The starting design is a 124-residue nanobody (VHH) that rests its CDR2 and CDR3 loops against a helix and neighbouring loops of a bacterial colicin E5 ribonuclease domain-containing protein. All structures and outcomes here are computed predictions, untested by experiment.

Target sequence: MFGLNCENKKEREIIIDDKIRRQMDERGWSEEEIRLLASSDATGASIDRRSPNKTSDGLGRNDTASVFGNDTAYIVVNDRTNEVVQISDKNDTNWIADSRINWFDKS

Starting design: EVQLLESGGGEVQPGGSLRLSCAASGFTISTALTSWYRQAPGKQREWVSTINKNGLTLYAESVKGRFTISRDNAKNTLYLQMSSLRAEDTAVYYCAKGSGNWGDIRDPSATGYWGQGTLVTVKP

Here is the predicted structure of the unmutated complex.
């Protein structure tokens, strides 16, 4: 049963709100994929400056965020709250990555 | 340099089993996101399964419950245990290493870190 779980590092506890859940099927993401990617190494950094009317608790954000993936297929996760802030649209060949993302150089 | 060497392919009857191996060198398999892909004649390469450095796994719906991805960190080797094989599973199977720029783990247009492949033939 256990050979698939890693005792050293656990799946990152992420929070997916109703907005992101509505986008997932349309944008080509499953929850399993998001959780696996978020438990991998970040590939960039961003910010979460969502206003109060964009959050489930009615409070603004002003936090650093981690980016997982690349410029056509990525997720953004708030470093403090573990909320998924953005998922790219994998089905949109014209998708423009959020300009606030600072991609790491990974060799 | 990163190298990936697949083995274990062969001819098998429907319902049979095979275990594929992928010997890795040039990187430590336990620190990487690694995957199996396959390519049937005349088709695009398609994703089969992924295991990340933390041991979380993901499978294509078509193989879920029949295939198991695993690794042996001491041998630096990735495995794919295949069972209940069907004619549709006939393909060249490739292992792949994710780069820092992996986005969609299901998209085979990731970096060029691929093995040369091993052929699995399931007789009709």
């Amino acid at each position: 049963m256990f050979g698939l779980n890693c005792e050293n590092k656990k799946e990152r506890e992420i929070i997916i709100d109703d907005k992101i859940r509505r986008q997932m099927d349309e944008r080509g993401w499953s929850e399993e994929e998001i959780r696996l990617l978020a438990s991998s190494d970040a590939t960039g950094a961003s910010i979460d400056r969502r206003s109060p009317n964009k959050t489930s608790d009615g409070l603004g954000r002003n936090d650093t965020a981690s980016v997982f993936g690349n410029d056509t297929a990525y997720i953004v996760v708030n470093d403090r709250t573990n909320e998924v802030v953005q998922i790219s649209d994998k089905n949109d060949t014209n998708w423009i990555a959020d300009s606030r993302i600072n991609w790491f150089d990974k060799s | 340099e990163v190298q990936l060497l697949e083995s274990g392919g062969g001819e098998v009857q429907p319902g049979g089993s095979l275990r594929l191996s992928c010997a890795a060198s040039g990187f430590t398999i336990s620190t990487a996101l690694t995957s199996w892909y396959r390519q049937a004649p005349g088709k695009q390469r398609e994703w089969v399964s992924t295991i990340n450095k933390n041991g979380l796994t993901l499978y294509a719906e078509s193989v879920k419950g029949r295939f198991t991805i695993s690794r042996d960190n001491a041998k630096n080797t990735l495995y794919l245990q295949m069972s209940s094989l069907r004619a549709e599973d006939t393909a060249v199977y490739y292992c792949a290493k994710g780069s820092g720029n992996w986005g969609d783990i299901r998209d085979p247009s990731a970096t060029g870190y691929w093995g040369q492949g091993t052929l699995v033939t399931v007789k009709p």

Residues are numbered sequentially along each chain, not by an antibody scheme. In CDR2, Asn52 and Leu56 lie against target Leu36, while Leu58 covers target Glu32 and Glu33. Salt bridges surround this patch, joining binder Lys53, Lys64, Asp104 and Arg106 to target Asp41, Glu32, Lys90 and Glu33, respectively. Each trial mutates the best binder so far, called the parent, and is compared with it.

## Trial 1: N54H + Y59W

In CDR2, Asn54 hydrogen-bonds to the backbone of target Ser39, and Tyr59 makes no lasting contact. The variant shows a loss of predicted affinity, and the parent stays. No reliable binding pose emerges, so neither mutation can be singled out.

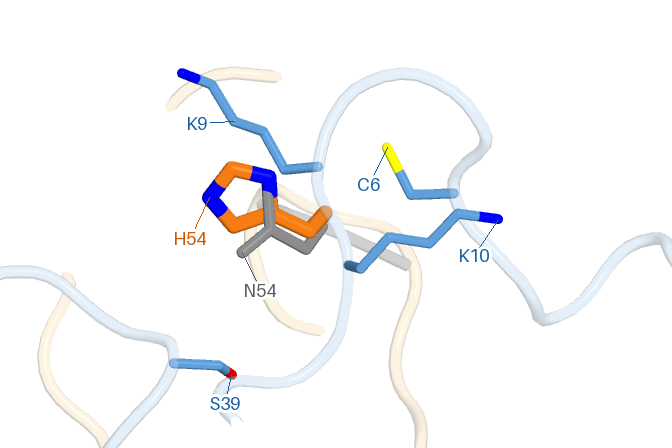
N54H overlaid on the parent's pose, with the old side chain gray, the new one orange, and target Cys6, Lys9, Lys10 and Ser39 blue. The close-ups each come from a single predicted structure, whose polar contacts are dashed; the text follows the consensus of the predictions, so the two can differ.

## Trial 2: W102R + G103V

Trp102 and Gly103 of CDR3 both graze target Leu37, Gly69 and Asn70. For binding to the target, the pair is predicted to be detrimental. The variant cannot be placed with confidence. Trading an aromatic ring for a charge may be costly, as may crowding the loop with a branched valine.

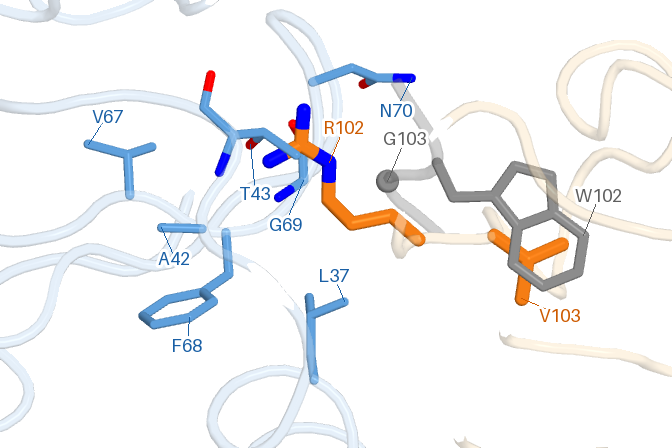
W102R + G103V on the parent's pose, with target Leu37, Gly69 and Asn70.

## Trial 3: L58I + W102Y

Binder Leu58 rests on target Glu32 and Glu33, while Trp102 lightly touches target Leu37, Gly69 and Asn70. With these mutations, the modelled complex seems more loosely bound. Its geometry is uncertain. Both substitutions preserve chemical class, suggesting that shape matters at one or both positions.

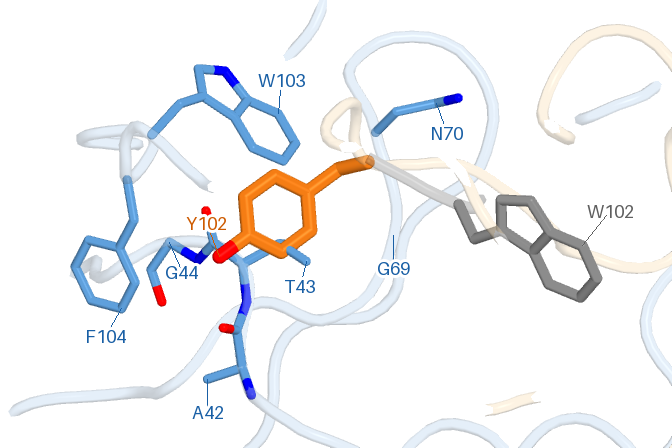
W102Y on the parent's pose, near target Thr43, Gly69 and Asn70.

## Trial 4: N54F

Asn54, the binder's link to the backbone of target Ser39, now changes alone. Under N54F, the interface is expected to become weaker. Phenylalanine's bulky, wholly nonpolar ring may suit this polar edge poorly, although there is no dependable pose to confirm it.

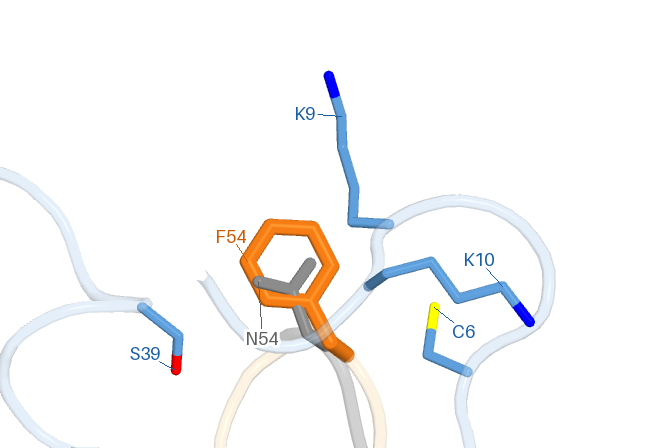
N54F on the parent's pose, beside target Lys9, Lys10 and Ser39.

## Trial 5: L56I + A110S

Leu56 of CDR2 lies against target Glu11 and Leu36, whereas Ala110 of CDR3 has no regular partner. In this variant, the binder's predicted hold is stronger, and both mutations are carried forward. Ile56 keeps those contacts and adds target Lys9 and Lys10, although binder Asn52 loses its hydrogen bond to target Ser39. Ser110 stays off the interface. A better fit of isoleucine against the target loop is plausible, but is not tested separately.

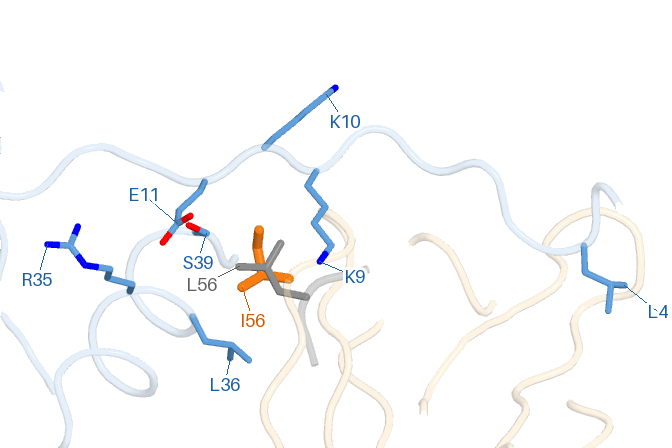
L56I among target Lys9, Lys10, Glu11 and Leu36.

## Trial 6: N54S + N101V

In this parent, Asn54 hydrogen-bonds to the backbones of target Lys10 and Ser39. Asn101 of CDR3 bonds through its backbone to target Asn70 and touches target Lys106. The variant shows a large loss of predicted affinity. No pose is trustworthy; serine may be too short to bond as asparagine does, or valine may distort CDR3.

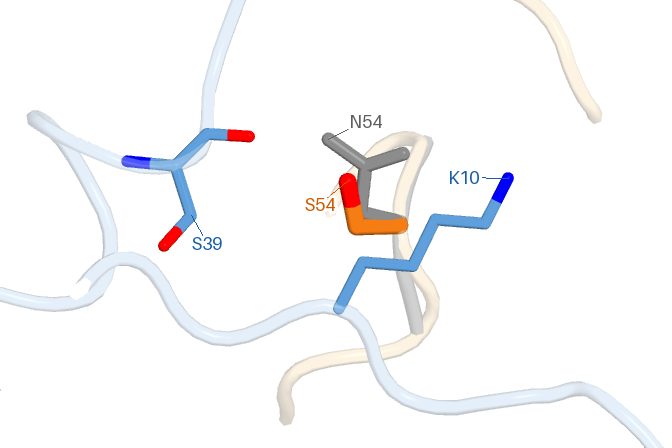
N54S on the parent's pose, with target Lys10 and Ser39.

## Trial 7: K53R + T57R

In CDR2, Lys53 forms a salt bridge with target Asp41, and Thr57 brushes target Lys9 and Leu36. For predicted binding, the pair is highly detrimental. The new contacts are unresolved. Since position 53 stays positive, the cause may be arginine's shape there, or added bulk and charge near target Lys9.

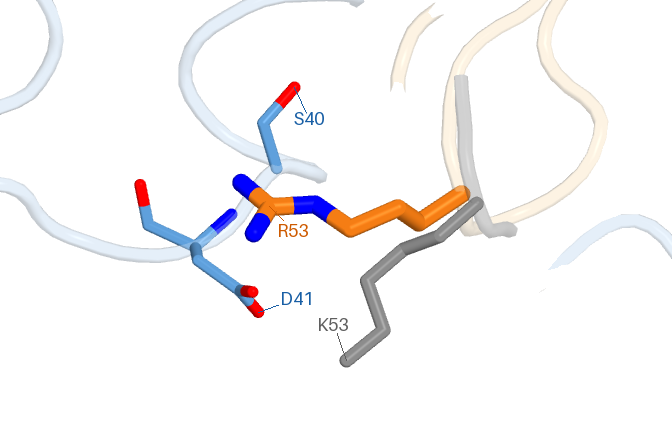
K53R on the parent's pose, beside target Ser40 and Asp41.

## Trial 8: D107N + T111Y

Neither Asp107 nor Thr111, both in CDR3, contacts the target consistently. With these mutations, the modelled complex seems far more tightly bound, and the variant becomes the parent. The contacts do not explain this: neither new residue engages the target, and binder Asn52 loses a hydrogen bond to target Ser40. The pair may stabilize the loop, or removing a negative charge may ease the approach to an acidic helix.

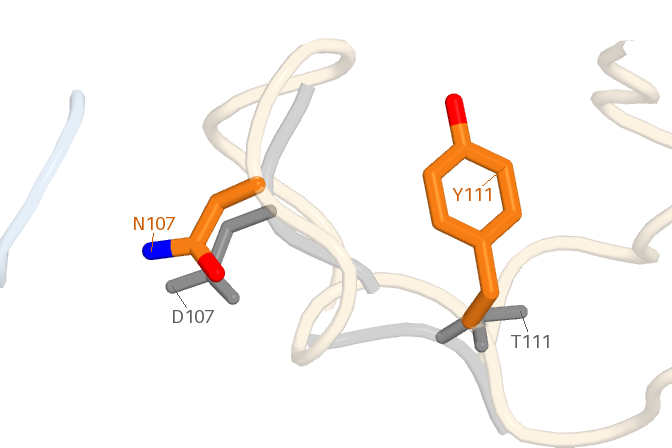
D107N + T111Y, with no target residue close enough to be drawn.

## Trial 9: N54R + G103L

Binder Asn54 bonds to the backbone of target Ser39, while Gly103 skims target Trp29, Leu37, Gly69, Asn70 and Ala73. Under this pair, the interface is expected to become much weaker. The binder finds no convincing position. Leucine may not fit the close surroundings of the glycine, though this trial alone cannot separate the mutations.

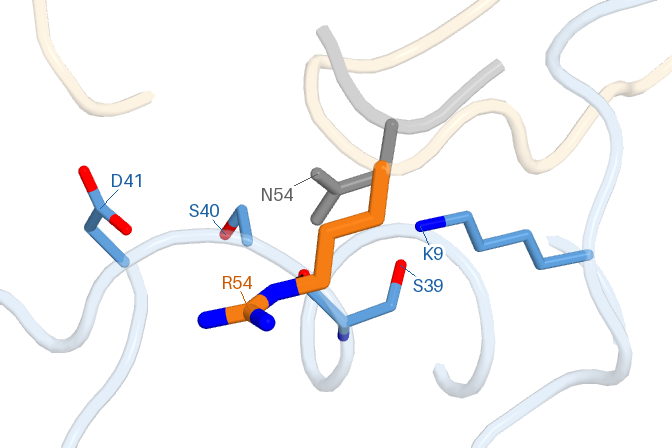
N54R near target Lys9, Ser39, Ser40 and Asp41.

## Trial 10: G55K + I105Y

Gly55 of CDR2 has no stable contact, whereas Ile105 of CDR3 leans on target Leu36. In this variant, the binder's computed hold is far weaker. Its placement is unreliable. Tyrosine may disrupt a compact aliphatic contact, or the CDR2 turn may need glycine's backbone freedom.

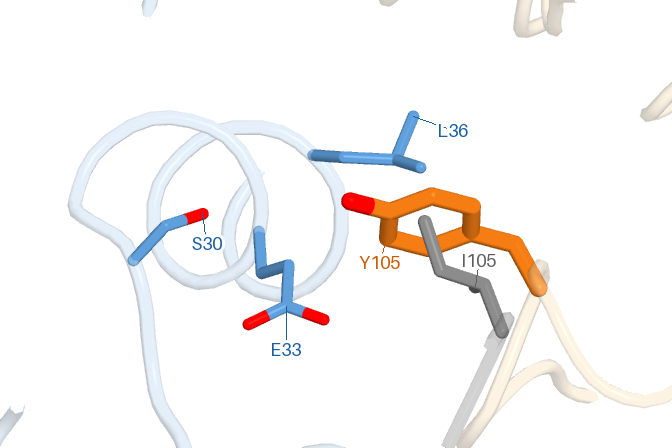
I105Y with target Ser30, Glu33 and Leu36.

## Trial 11: N54R

Arginine replaces binder Asn54, which bonds to the backbone of target Ser39, with no accompanying mutation. Predicted affinity is roughly at parity, and the parent is retained. Arg54 rests against target Ser39 without the hydrogen bond, so that bond appears replaceable. Because trial 9 shares this parent, its loss now points to G103L, at least alongside Arg54.

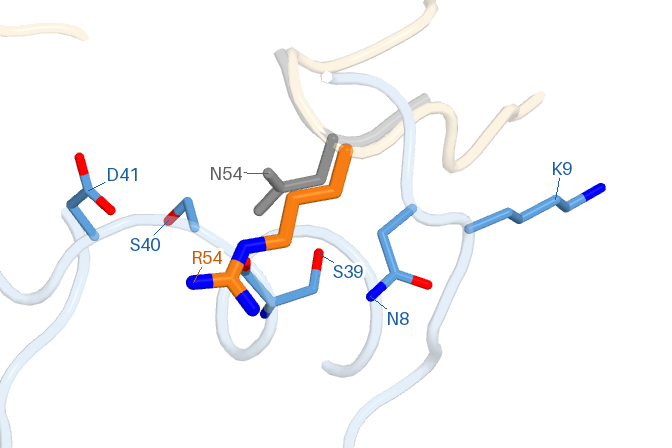
N54R beside target Asn8, Lys9, Ser39 and Asp41.

## Trial 12: N52L + G55Q

Binder Asn52 both touches target Leu36 and hydrogen-bonds to its backbone; Gly55 has no steady partner. For binding, the pair is predicted to be strongly detrimental. No clear pose results. Leucine is close to asparagine in size but lacks its polar amide, which may matter, as may the loss of glycine.

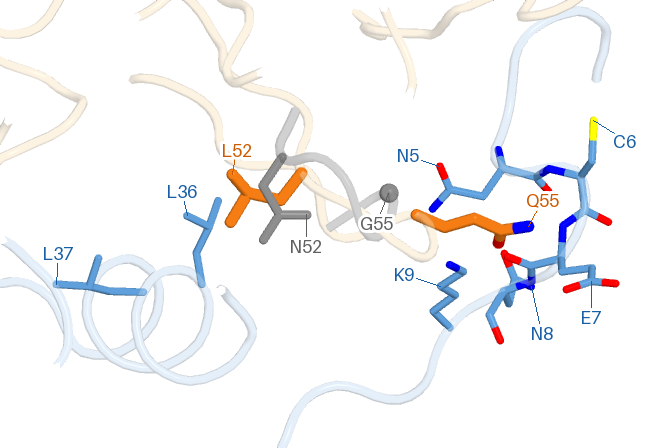
N52L + G55Q on the parent's pose, with target Asn8, Lys9, Leu36 and Leu37.

## Trial 13: T50L + N52L

Thr50 of CDR2 only grazes target Leu36, the residue that binder Asn52 engages. With leucine at both positions, the modelled complex seems far more loosely bound. Its arrangement is again uncertain. N52L is common to this trial and the previous one, which suggests, without proving, that position 52 needs a polar side chain.

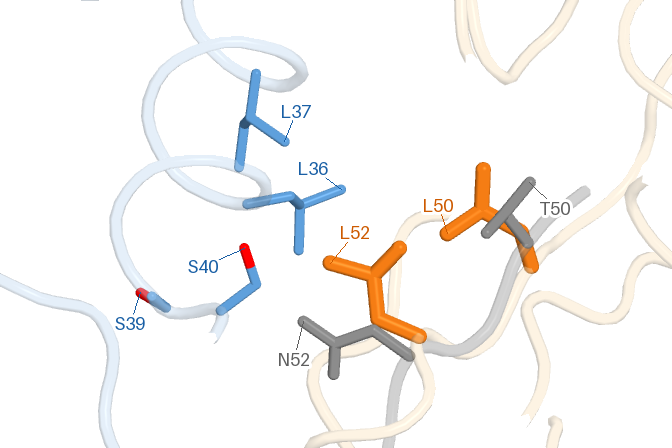
T50L + N52L near target Leu36, Leu37, Ser39 and Ser40.

## Trial 14: S99K

Ser99 of CDR3 makes no persistent target contact. Under S99K, the interface is expected to become stronger, and the mutation joins the parent. Lys99 has no steady partner either. Elsewhere, binder Leu58 gains contact with target Leu36, while Asn52 loses its bond to that residue's backbone. The benefit therefore seems indirect, perhaps a small repositioning or longer-range attraction to the target's acidic residues.

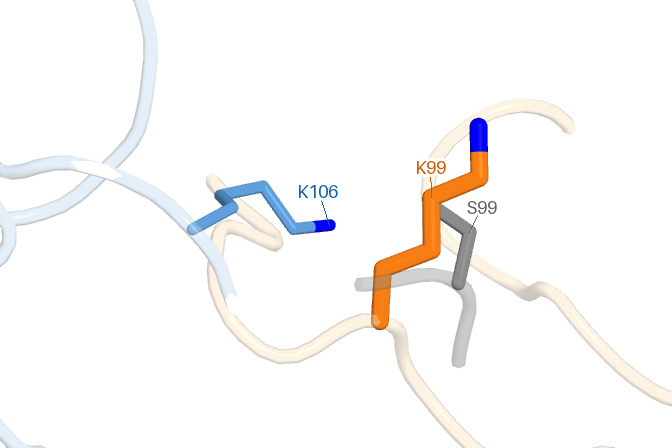
S99K with target Lys106.

## Trial 15: L33M + N54H

Leu33 of CDR1 brushes target Leu36, and binder Asn54 now only skims target Lys9, Lys10 and Ser39. In this variant, the binder's predicted hold is essentially unchanged, so the parent stays. His54 bonds to the backbone of target Ser39, Met33 makes no lasting contact, and binder Lys64 loses its salt bridge to target Glu32. These changes may offset one another.

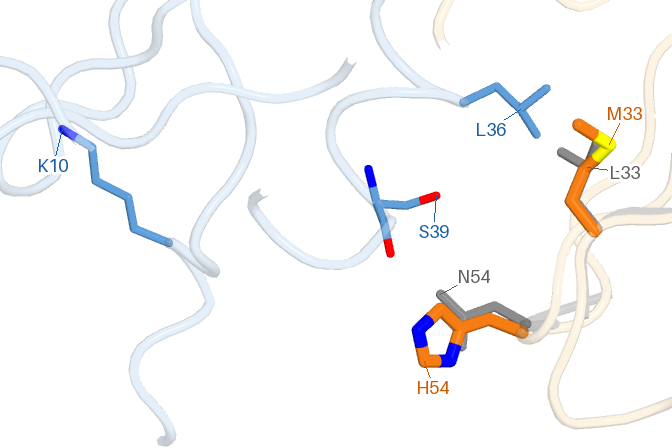
L33M + N54H with target Lys10, Leu36 and Ser39.

## Trial 16: G55N + W102Y

Binder Gly55 remains off the interface, while Trp102 now lies against target Leu36, Leu37 and Ser40. The variant shows a large loss of predicted affinity. Tyr102 sits instead on target Ser40, Asp41, Thr43 and Gly69, and Asn55 gains no partner. Binder Ile56 also loses target Glu11, and Asn101 its bond to target Asn70. Withdrawal of the ring from the helix's leucines is a plausible cause, although G55N may contribute.

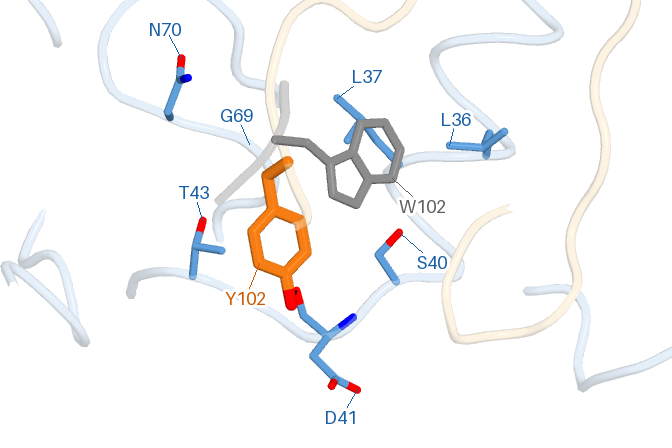
W102Y among target Leu36, Leu37, Ser40, Asp41, Thr43 and Gly69.

## Trial 17: R106S

Arg106 of CDR3 forms a salt bridge with target Glu33 and bonds to the backbone of target Gly28, but lies near the like-charged target Lys90. For predicted binding, R106S is severely detrimental. No reliable pose remains. Serine lacks arginine's charge and reach, so the lost attractions probably outweigh any relief of repulsion.

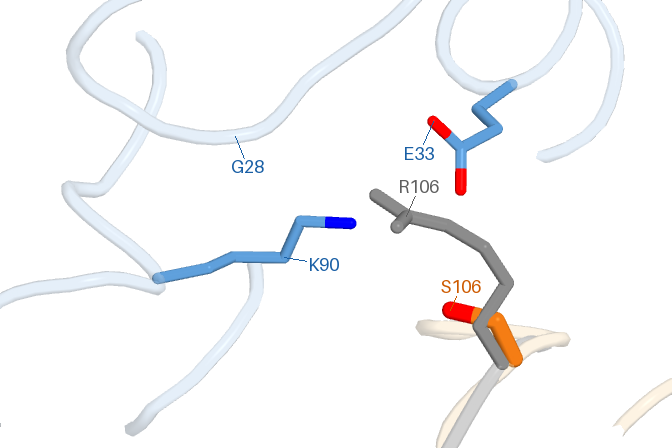
R106S on the parent's pose, with target Gly28, Glu33 and Lys90.

## The final design and the target's preferences

The best design is the trial 14 variant, which carries L56I + S99K + D107N + A110S + T111Y. Its interface is confidently modelled, and it is predicted to bind far better than the start.

Final design: EVQLLESGGGEVQPGGSLRLSCAASGFTISTALTSWYRQAPGKQREWVSTINKNGITLYAESVKGRFTISRDNAKNTLYLQMSSLRAEDTAVYYCAKGKGNWGDIRNPSSYGYWGQGTLVTVKP

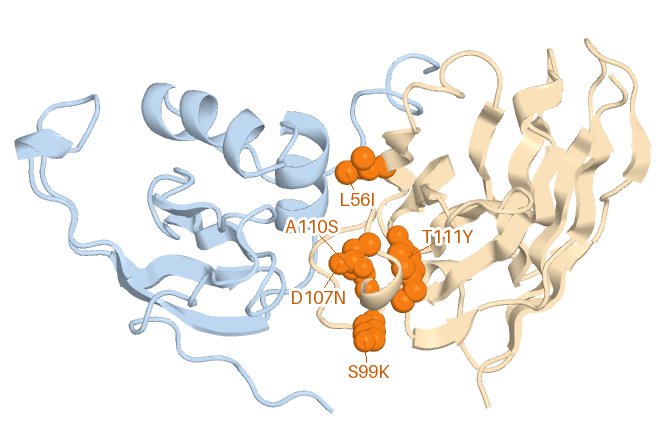
The final complex, with the target pale blue, the binder pale orange and the side chains that differ from the start as orange spheres.

The predictions favor a binder that surrounds target Leu36 with nonpolar side chains: aliphatic Ile56, Leu58 and Ile105, and the large ring of Trp102. Polar Asn52 borders this patch and bonds to target Ser39, while the backbone of Asn101 holds target Asn70. Complementary charges complete the interface, with binder Lys53, Lys64 and Asp104 facing target Asp41, Glu32 and Lys90. The clearest single case is for a long, positive side chain at binder position 106, opposite target Glu33. Away from direct contact, the predictions also favor Lys99 and the pairing of Asn107 with Tyr111 in CDR3.

They disfavor shortening Arg106 to serine, adding bulk at Gly103 and placing phenylalanine at position 54, although arginine is tolerated there. Variants that replace Asn52, Lys53, Gly55, Leu58, Asn101, Trp102 or Ile105 also fare worse, but always with a second mutation, so the predictions support keeping these binder residues without establishing each one's share.